Client: Which surface does this nanobody cover on its target, translation initiation factor 5A from Thermofilum pendens?

Target: MSTRPEEAGNIKVGSFIVIDGEPCKVVEVEKSKTGKHGSAKARIVGIGFFDGGKRSIVVPTDARVEVPIIKKFTAQVVAFVGDNVQLMNLEDYSTFEIPMPQEEEIKSKLSEGVEVEVWEVMGRHKIMRVRA

Starting nanobody: QVQLVETGGGLVQPGGSLRLSCTASGFTFSKYFMNWVRQAPGKGLEWLSGILAKTGITYYADSVKGRFTISRDNAKNTLYLQMNSLQPDDTAVYFCAKYEGGSSFNPGSREGGIWGQGTQVTVSS

Co-folded model of the target and the binder:
Amino acid sequence: MSTRPEEAGNIKVGSFIVIDGEPCKVVEVEKSKTGKHGSAKARIVGIGFFDGGKRSIVVPTDARVEVPIIKKFTAQVVAFVGDNVQLMNLEDYSTFEIPMPQEEEIKSKLSEGVEVEVWEVMGRHKIMRVRA
Amino acid sequence: QVQLVETGGGLVQPGGSLRLSCTASGFTFSKYFMNWVRQAPGKGLEWLSGILAKTGITYYADSVKGRFTISRDNAKNTLYLQMNSLQPDDTAVYFCAKYEGGSSFNPGSREGGIWGQGTQVTVSS
């Protein structure tokens, strides 16, 4: 249960959608009618949550699309292994590993024992900010 | 051929103490966050304690805080759990565990981790 279905016509700027298997934050929604006999279409543009890549789809407004379920929690940095950061979810003590973040504001603040806010999306994890 | 081997379990009276050891092989022990987990009869897995690789900062579940002490000797590839003031509800199989890499490790299940075979601790008068 990493995604849920939704009508394409209900997708709004600022929400999330799966495009080509990647969770994307929606930055643009344009609706138009295709030809005299066509149904309404939605062009949805998103930025990949993990890779930053711009993606778009064009689907009928009544088509079903997938919306990712976002889980948010506080984690602790417990180790650095190779180019990866190892984290422990403080709610259930599970441990997982992500590549070192590229954002300098995050990277420069990471050290063993700091707390971070993490989003889990479709089984993948991203540090959103460093807490104290 | 990653291995974790727990020893030091046994029968002890209430109020007694035991020291568990976990010998690691097949990986660079000093680079990994290490954990103790237990399973009491008829219950699920309970995470007890963890110790950071470099800083040695320790974490404890509330149920054992103040009675149990985790430590490590990176030169001997060994993880320890000193258990004091033991009570009957501490009776369980005790495991050491580490993250396997590439996927998540969940101490509430055995998924994503490397676990030892466990050592039995029985607290009984």

Consultant: Mostly beta strands, with hydrophobic target residues Val78 and Met88, polar Gln76 and Gln86, the Tyr93 to Glu97 stretch, and Glu112 in a loop. All structures and binding outcomes here are computed, not measured. Numbering is sequential along each chain, and residues are the nanobody's unless assigned to the target.

Client: Ile57 in CDR2 has no steady contact. Tyr99 in CDR3 lies against target Gln86 and Thr95 to Glu97, hydrogen-bonding to the latter's backbone. Does I57R with Y99L impair binding?

Consultant: Yes, predicted binding is weaker than for the parent sequence, meaning the best design so far. No reliable pose emerges, so neither edit can be singled out.

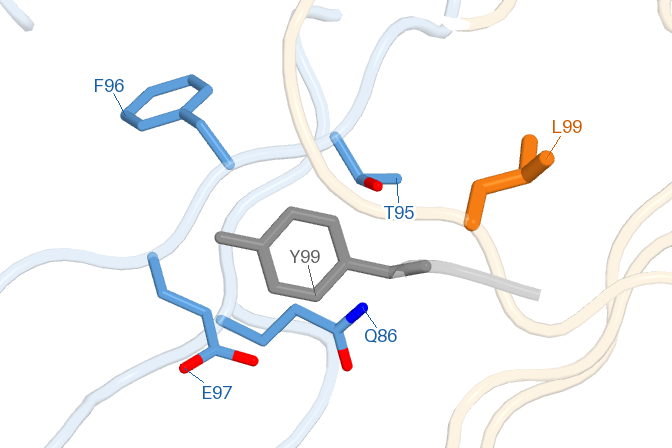
Y99L beside target Gln86, Thr95, Phe96 and Glu97, with the old side chain gray, the new orange and target residues blue. Throughout, dashed lines are the polar contacts of just the one model drawn; the text goes by what most predictions agree on, which may be fewer bonds.

Client: In CDR2, Lys54 and Thr55 hydrogen-bond to target Glu112 through their backbones, Thr55 also through its hydroxyl. Gly102 grazes target Glu97. True or false: K54R, T55P and G102K loosen binding.

Consultant: True, predicted binding is far weaker, and the pose uncertain. Proline has neither a backbone NH nor a hydroxyl to offer the carboxylate, which may contribute.

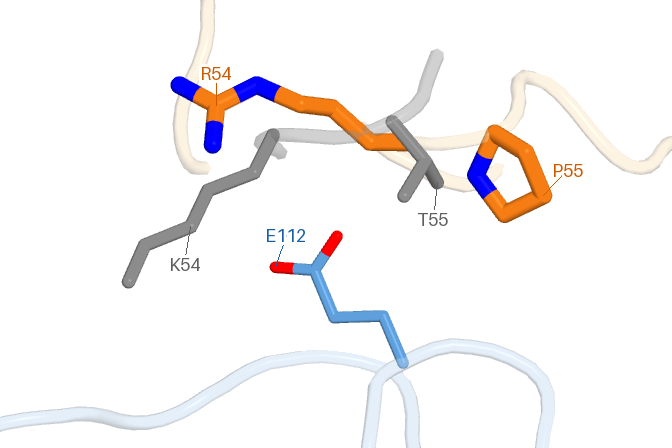
T55P and K54R beside target Glu112.

Client: Lys54 has that backbone bond, while Phe105 rests on target Thr95 and pairs backbones with it. Is K54S with F105T better, worse or equivalent?

Consultant: Equivalent in the predictions, so the parent sequence stays. Both backbone bonds persist, and Ser54 adds a side-chain bond to target Glu112, perhaps offsetting lost packing.

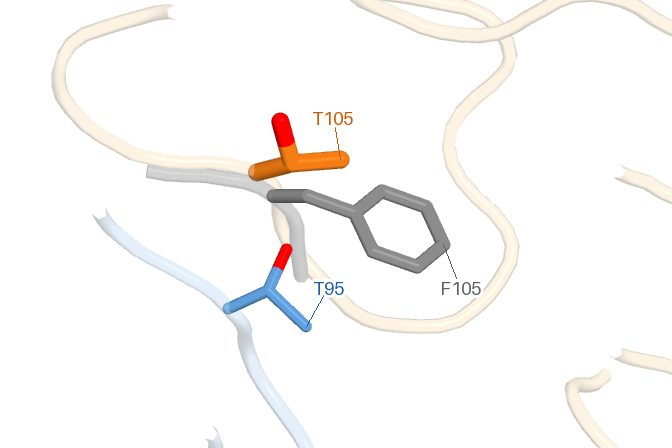
F105T beside target Thr95.

Client: Phe33 in CDR1 sits on target Val78 and Met88. Does binding survive F33Q intact?

Consultant: No, it is predicted to weaken greatly, with no dependable pose. Polar glutamine is probably a poor substitute for an aromatic ring covering this hydrophobic patch.

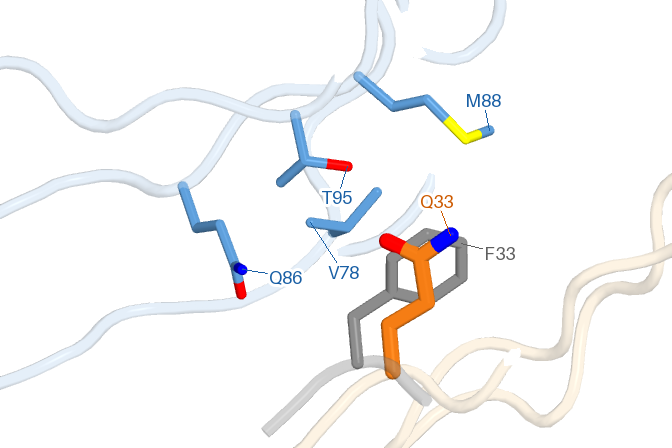
F33Q beside target Val78, Gln86, Met88 and Thr95.

Client: Thr55 both bonds to and presses against target Glu112; Ser104 touches target Phe96. What follows from T55S with S104G?

Consultant: Predicted binding is probably weaker, and the pose is unresolved. Serine keeps the hydroxyl, so threonine's methyl may matter, though the edits aren't separated.

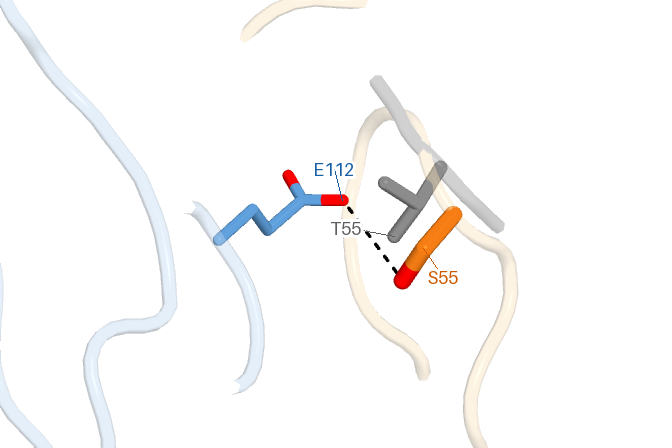
T55S beside target Glu112.

Client: Ala53 brushes target Val78 and Glu112, Thr55 holds that glutamate, and Pro107 lies on target Tyr93 and Ser94. Imagine A53R, T55Y and P107L: how would affinity compare?

Consultant: Far lower affinity is expected. No trustworthy pose shows why, but larger side chains may crowd the CDR2 turn.

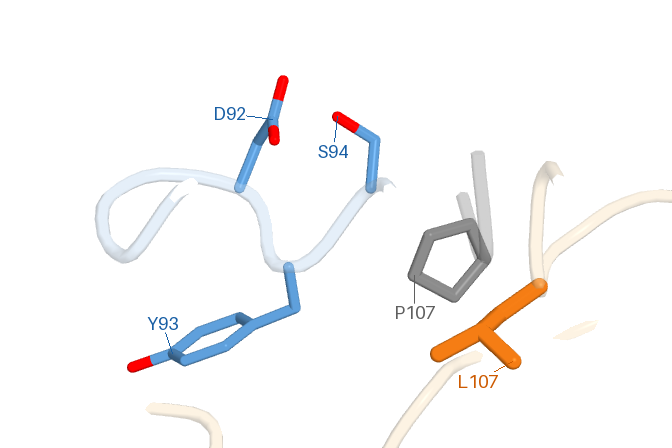
P107L beside target Asp92, Tyr93 and Ser94.

Client: Tyr59 in CDR2 hydrogen-bonds to target Gln76 and packs against it and target Met88. Does Y59H impair binding?

Consultant: No, predicted binding improves greatly, and this becomes the parent sequence. His59 keeps the hydrogen bond and the methionine contact. The smaller ring may fit more comfortably, though the contacts don't explain so large a gain.

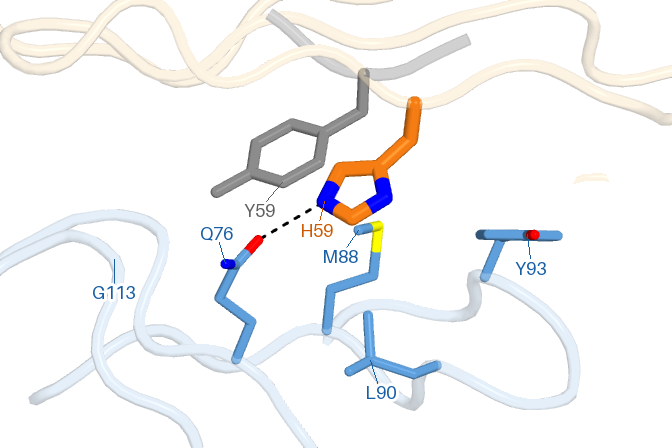
Y59H beside target Gln76, Met88, Leu90 and Tyr93.

Client: In CDR3, Ser104 now skims target Thr95 and Phe96, Phe105 pairs with target Thr95, and Ser109 has no steady partner. True or false: S104G, F105S and S109G loosen binding.

Consultant: False; modelled binding is tighter, and all three join the parent sequence. Ser105 makes only glancing contact and Pro107 loses its packing, while His59 gains target Tyr93. A more flexible loop might let the nanobody settle better.

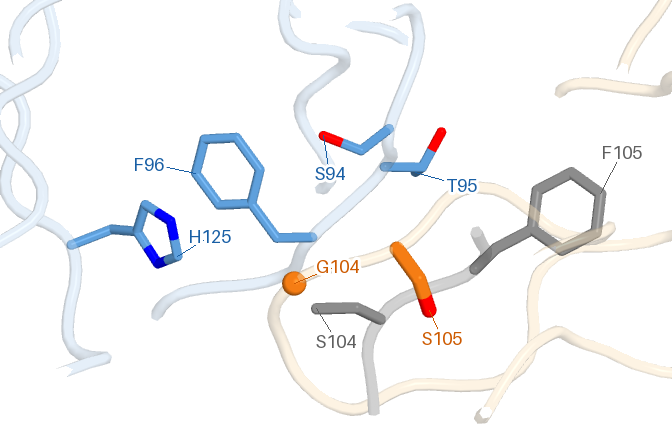
F105S and S104G beside target Ser94, Thr95, Phe96 and His125.

Client: Leu52 in CDR2 rests against target Val78 and Glu112; Asn106 grazes target Ser94 and Thr95. How do you rate L52H with N106Q?

Consultant: A far worse binder, by prediction. The pose shifts, with His52 bonding to target Gln76 and Gln106 brushing target Gly123 and Arg124. A polar ring may suit the hydrophobic patch less than leucine does.

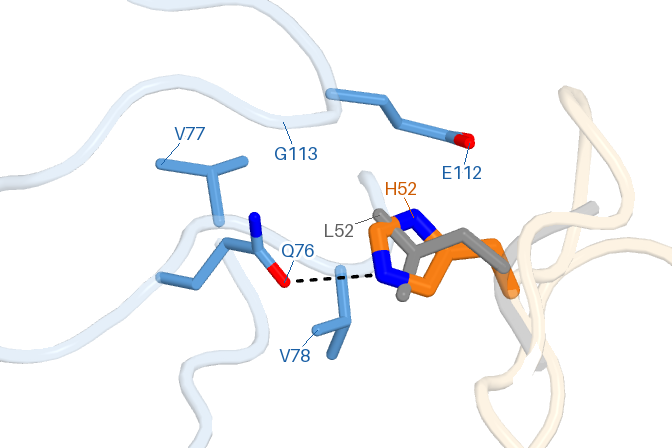
L52H beside target Gln76, Val78 and Glu112.

Client: Thr55 holds target Glu112, and Ser105 skims target Ser94 to Phe96. Does binding survive T55R with S105L intact?

Consultant: No, predicted binding weakens. Leu105 makes little contact. Arg55 keeps the backbone bond, but its side chain bonds to the glutamate's backbone and forms no salt bridge. Opposite charge apparently doesn't replace a well-placed hydroxyl.

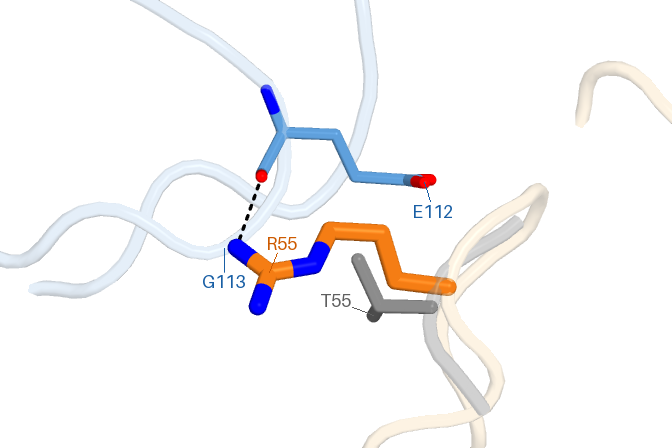
T55R beside target Glu112 and Gly113.

Client: Tyr99 lies against target Gln86, Thr95 and Phe96; Glu100 has no steady contact. What do Y99F and E100G do?

Consultant: Computed binding becomes stronger, and both enter the parent sequence. Phe99 touches target Thr95 and bonds through its backbone to target Gln86, Gly100 grazes target Gln86 and Glu97, and Ile57 meets target Gln76. Removing a negative charge near target Glu97 may help, but neither edit is isolated.

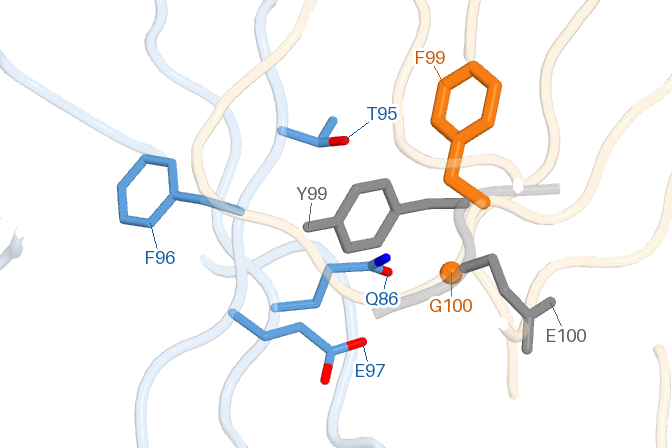
Y99F and E100G beside target Gln86, Thr95, Phe96 and Glu97.

Client: Given Phe99's contacts with target Gln86 and Thr95, imagine F99L alone. How would affinity compare?

Consultant: Predicted affinity is comparable. Leu99 loses the threonine contact but keeps the backbone bond, suggesting the ring is dispensable. The parent sequence stays.

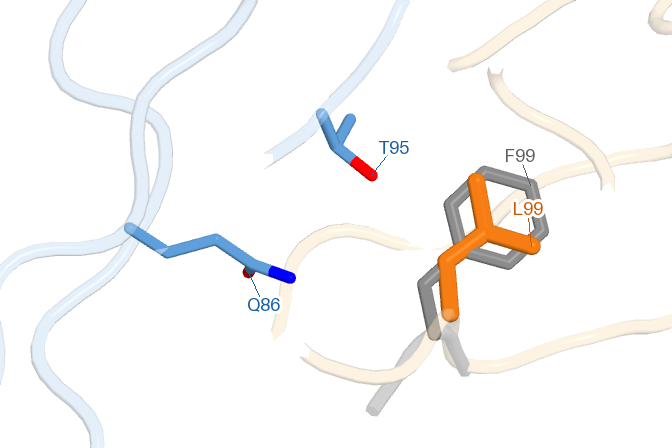
F99L beside target Gln86 and Thr95.

Client: Phe99 has those same contacts, Gly104 skims target Ser94 to Phe96, and Ser105 now pairs backbones with target Thr95. Do F99L, G104S and S105F impair binding?

Consultant: No, predicted binding is about the same. Leu99 keeps both contacts, Ser104 bonds to target Glu97's backbone, and Phe105 loses the pairing. These changes may cancel out.

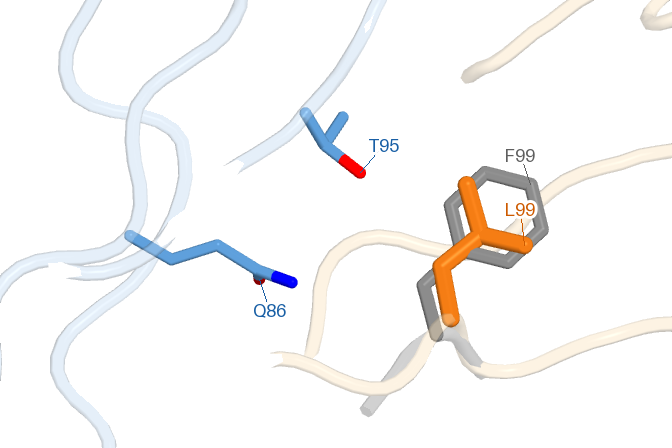
F99L beside target Gln86 and Thr95.

Client: Gly101's backbone bonds to target Glu97, and Gly102 brushes target Phe96 and Glu97. Asn106 bonds to target Asp92's backbone and touches target Tyr93 and Ser94. True or false: G101R, G102F and N106I loosen binding.

Consultant: False; modelled binding is roughly equal. Arg101 forms a salt bridge with target Glu97, Phe102 finds no steady partner, and Ile106 rests on target Asp92 and Ser94. The bridge may merely repay lost hydrogen bonds.

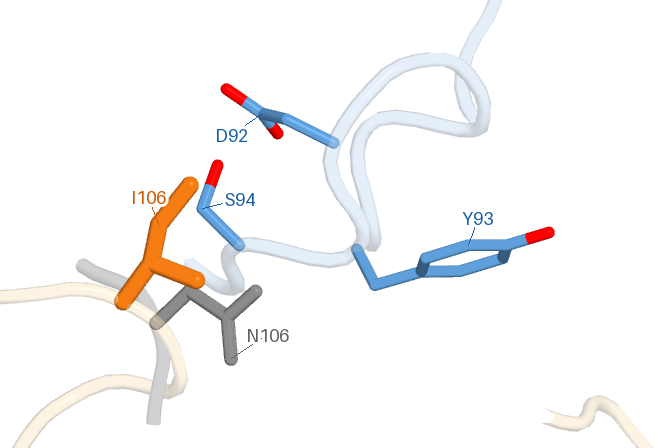
N106I beside target Asp92, Tyr93 and Ser94.

Client: Lys54's backbone bonds to target Glu112, and Gly104 lightly touches target Ser94 to Phe96. Is K54R with G104Y better, worse or equivalent?

Consultant: Slightly worse, by prediction. Arg54 keeps its bond. Tyr104's backbone bonds to target Ser94 and Thr95, but Ser105 loses its pairing, so the loop seems to trade one attachment for another.

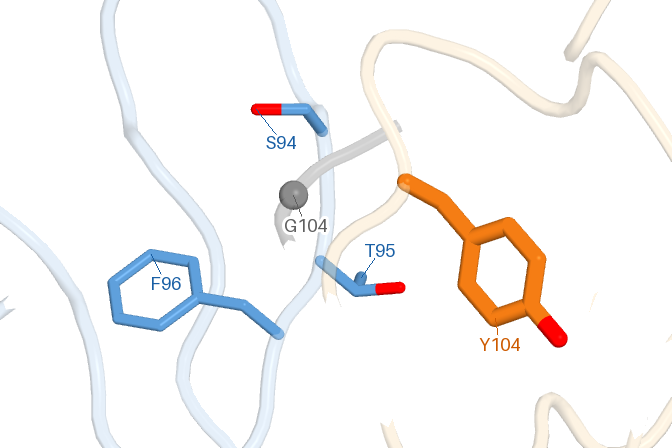
G104Y beside target Ser94, Thr95 and Phe96.

Client: His59 bonds to target Gln76 and nestles against target Met88 and Tyr93. Does binding survive H59N intact?

Consultant: No, it is expected to weaken. Asn59 keeps the bond and the methionine contact but loses the tyrosine. Histidine may offer the best compromise, filling more space than asparagine with less bulk than tyrosine.

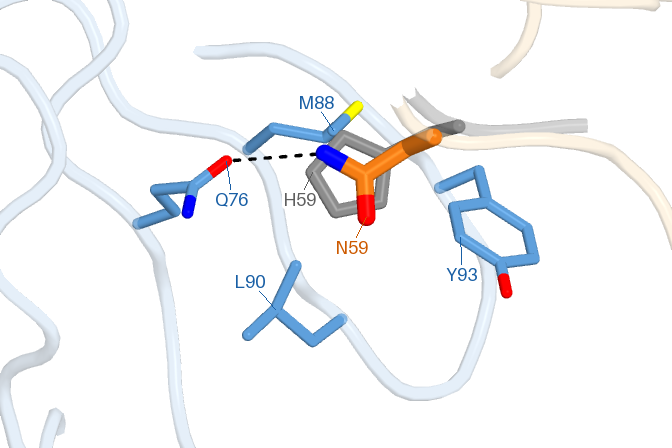
H59N beside target Gln76, Met88, Leu90 and Tyr93.

Client: Gly100 grazes target Gln86 and Glu97; Asn106 engages target Asp92 to Ser94. What is the consequence of G100Y with N106W?

Consultant: Predicted binding becomes weaker. Tyr100 and Trp106 make backbone bonds to target Gln86 and Thr95 respectively, but Tyr32, Ile57 and Phe99 lose packing. Accommodating the big rings may disturb the wider fit.

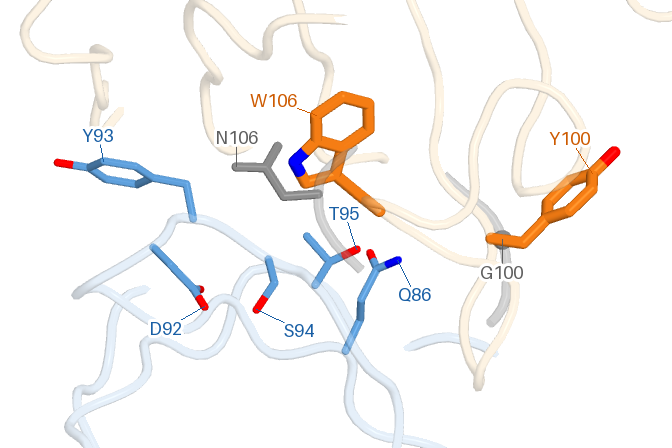
N106W and G100Y beside target Gln86, Asp92, Tyr93, Ser94 and Thr95.

Client: Ser105 pairs with target Thr95, next to Asn106 on target Asp92 to Ser94. Imagine S105R with N106V: how would affinity compare?

Consultant: Computed affinity is roughly unchanged. Val106 has no steady contact, but Arg105 takes over the asparagine's partners, suggesting an adaptable loop.

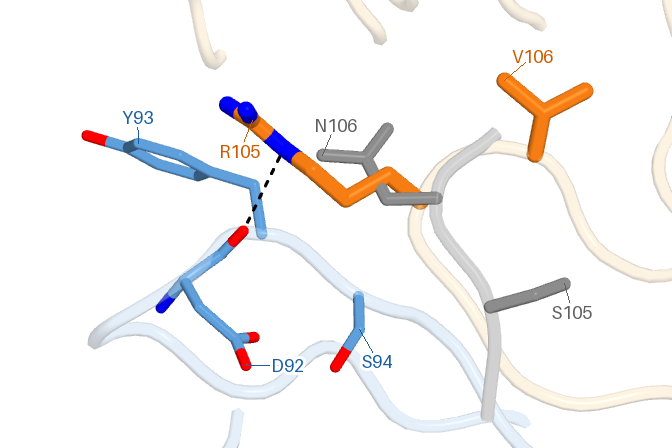
S105R and N106V beside target Asp92, Tyr93 and Ser94, with the old binder laid onto the new pose.

Client: Ser105's bond to target Thr95 runs between backbones. Does S105L alone impair binding?

Consultant: No, predicted binding is left intact. Leu105 makes the same bond, which presumably depends little on the side chain.

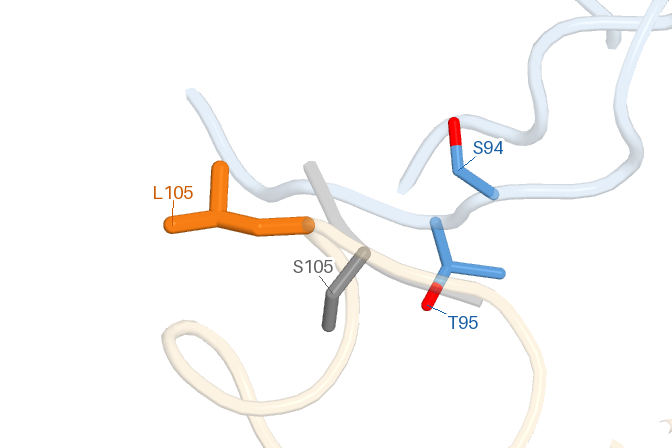
S105L beside target Ser94 and Thr95.

Client: Which design comes out best overall?

Consultant: The one carrying Y59H, Y99F, E100G, S104G, F105S and S109G. It is predicted to bind far better than the start, with a confidently modelled interface.

Its sequence: QVQLVETGGGLVQPGGSLRLSCTASGFTFSKYFMNWVRQAPGKGLEWLSGILAKTGITHYADSVKGRFTISRDNAKNTLYLQMNSLQPDDTAVYFCAKFGGGSGSNPGGREGGIWGQGTQVTVSS

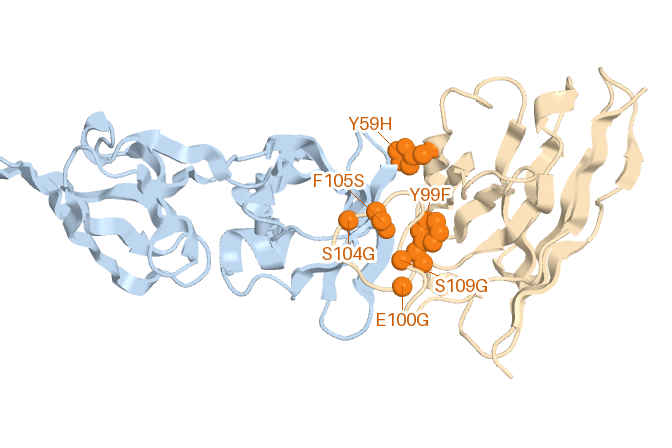
The whole final complex, target pale blue and binder pale orange, with side chains that differ from the start as orange spheres.

Client: What does this target want from a binder?

Consultant: The predictions favor hydrophobic cover, with Phe33 over target Val78 and Met88 and Leu52 beside that valine. They favor histidine at 59, bonding to target Gln76 while touching target Met88 and Tyr93, and a CDR2 turn that offers target Glu112 the backbone of residues 53 to 55 plus Thr55's hydroxyl. Positions 33 and 59 have single-edit evidence; 52 and 55 rest on combined edits. Tyr32 and framework Trp47 add packing against target Val81 and Tyr93 respectively.

CDR3 meets target Gln86, Thr95 and Glu97 largely through its backbone. Phenylalanine or leucine serves at 99, position 105 is tolerant, and the favored designs carry glycine at 100 and 104. The predictions argue against polar replacements at 33 or 52, replacing Thr55, and putting large aromatics at 100 and 106 together.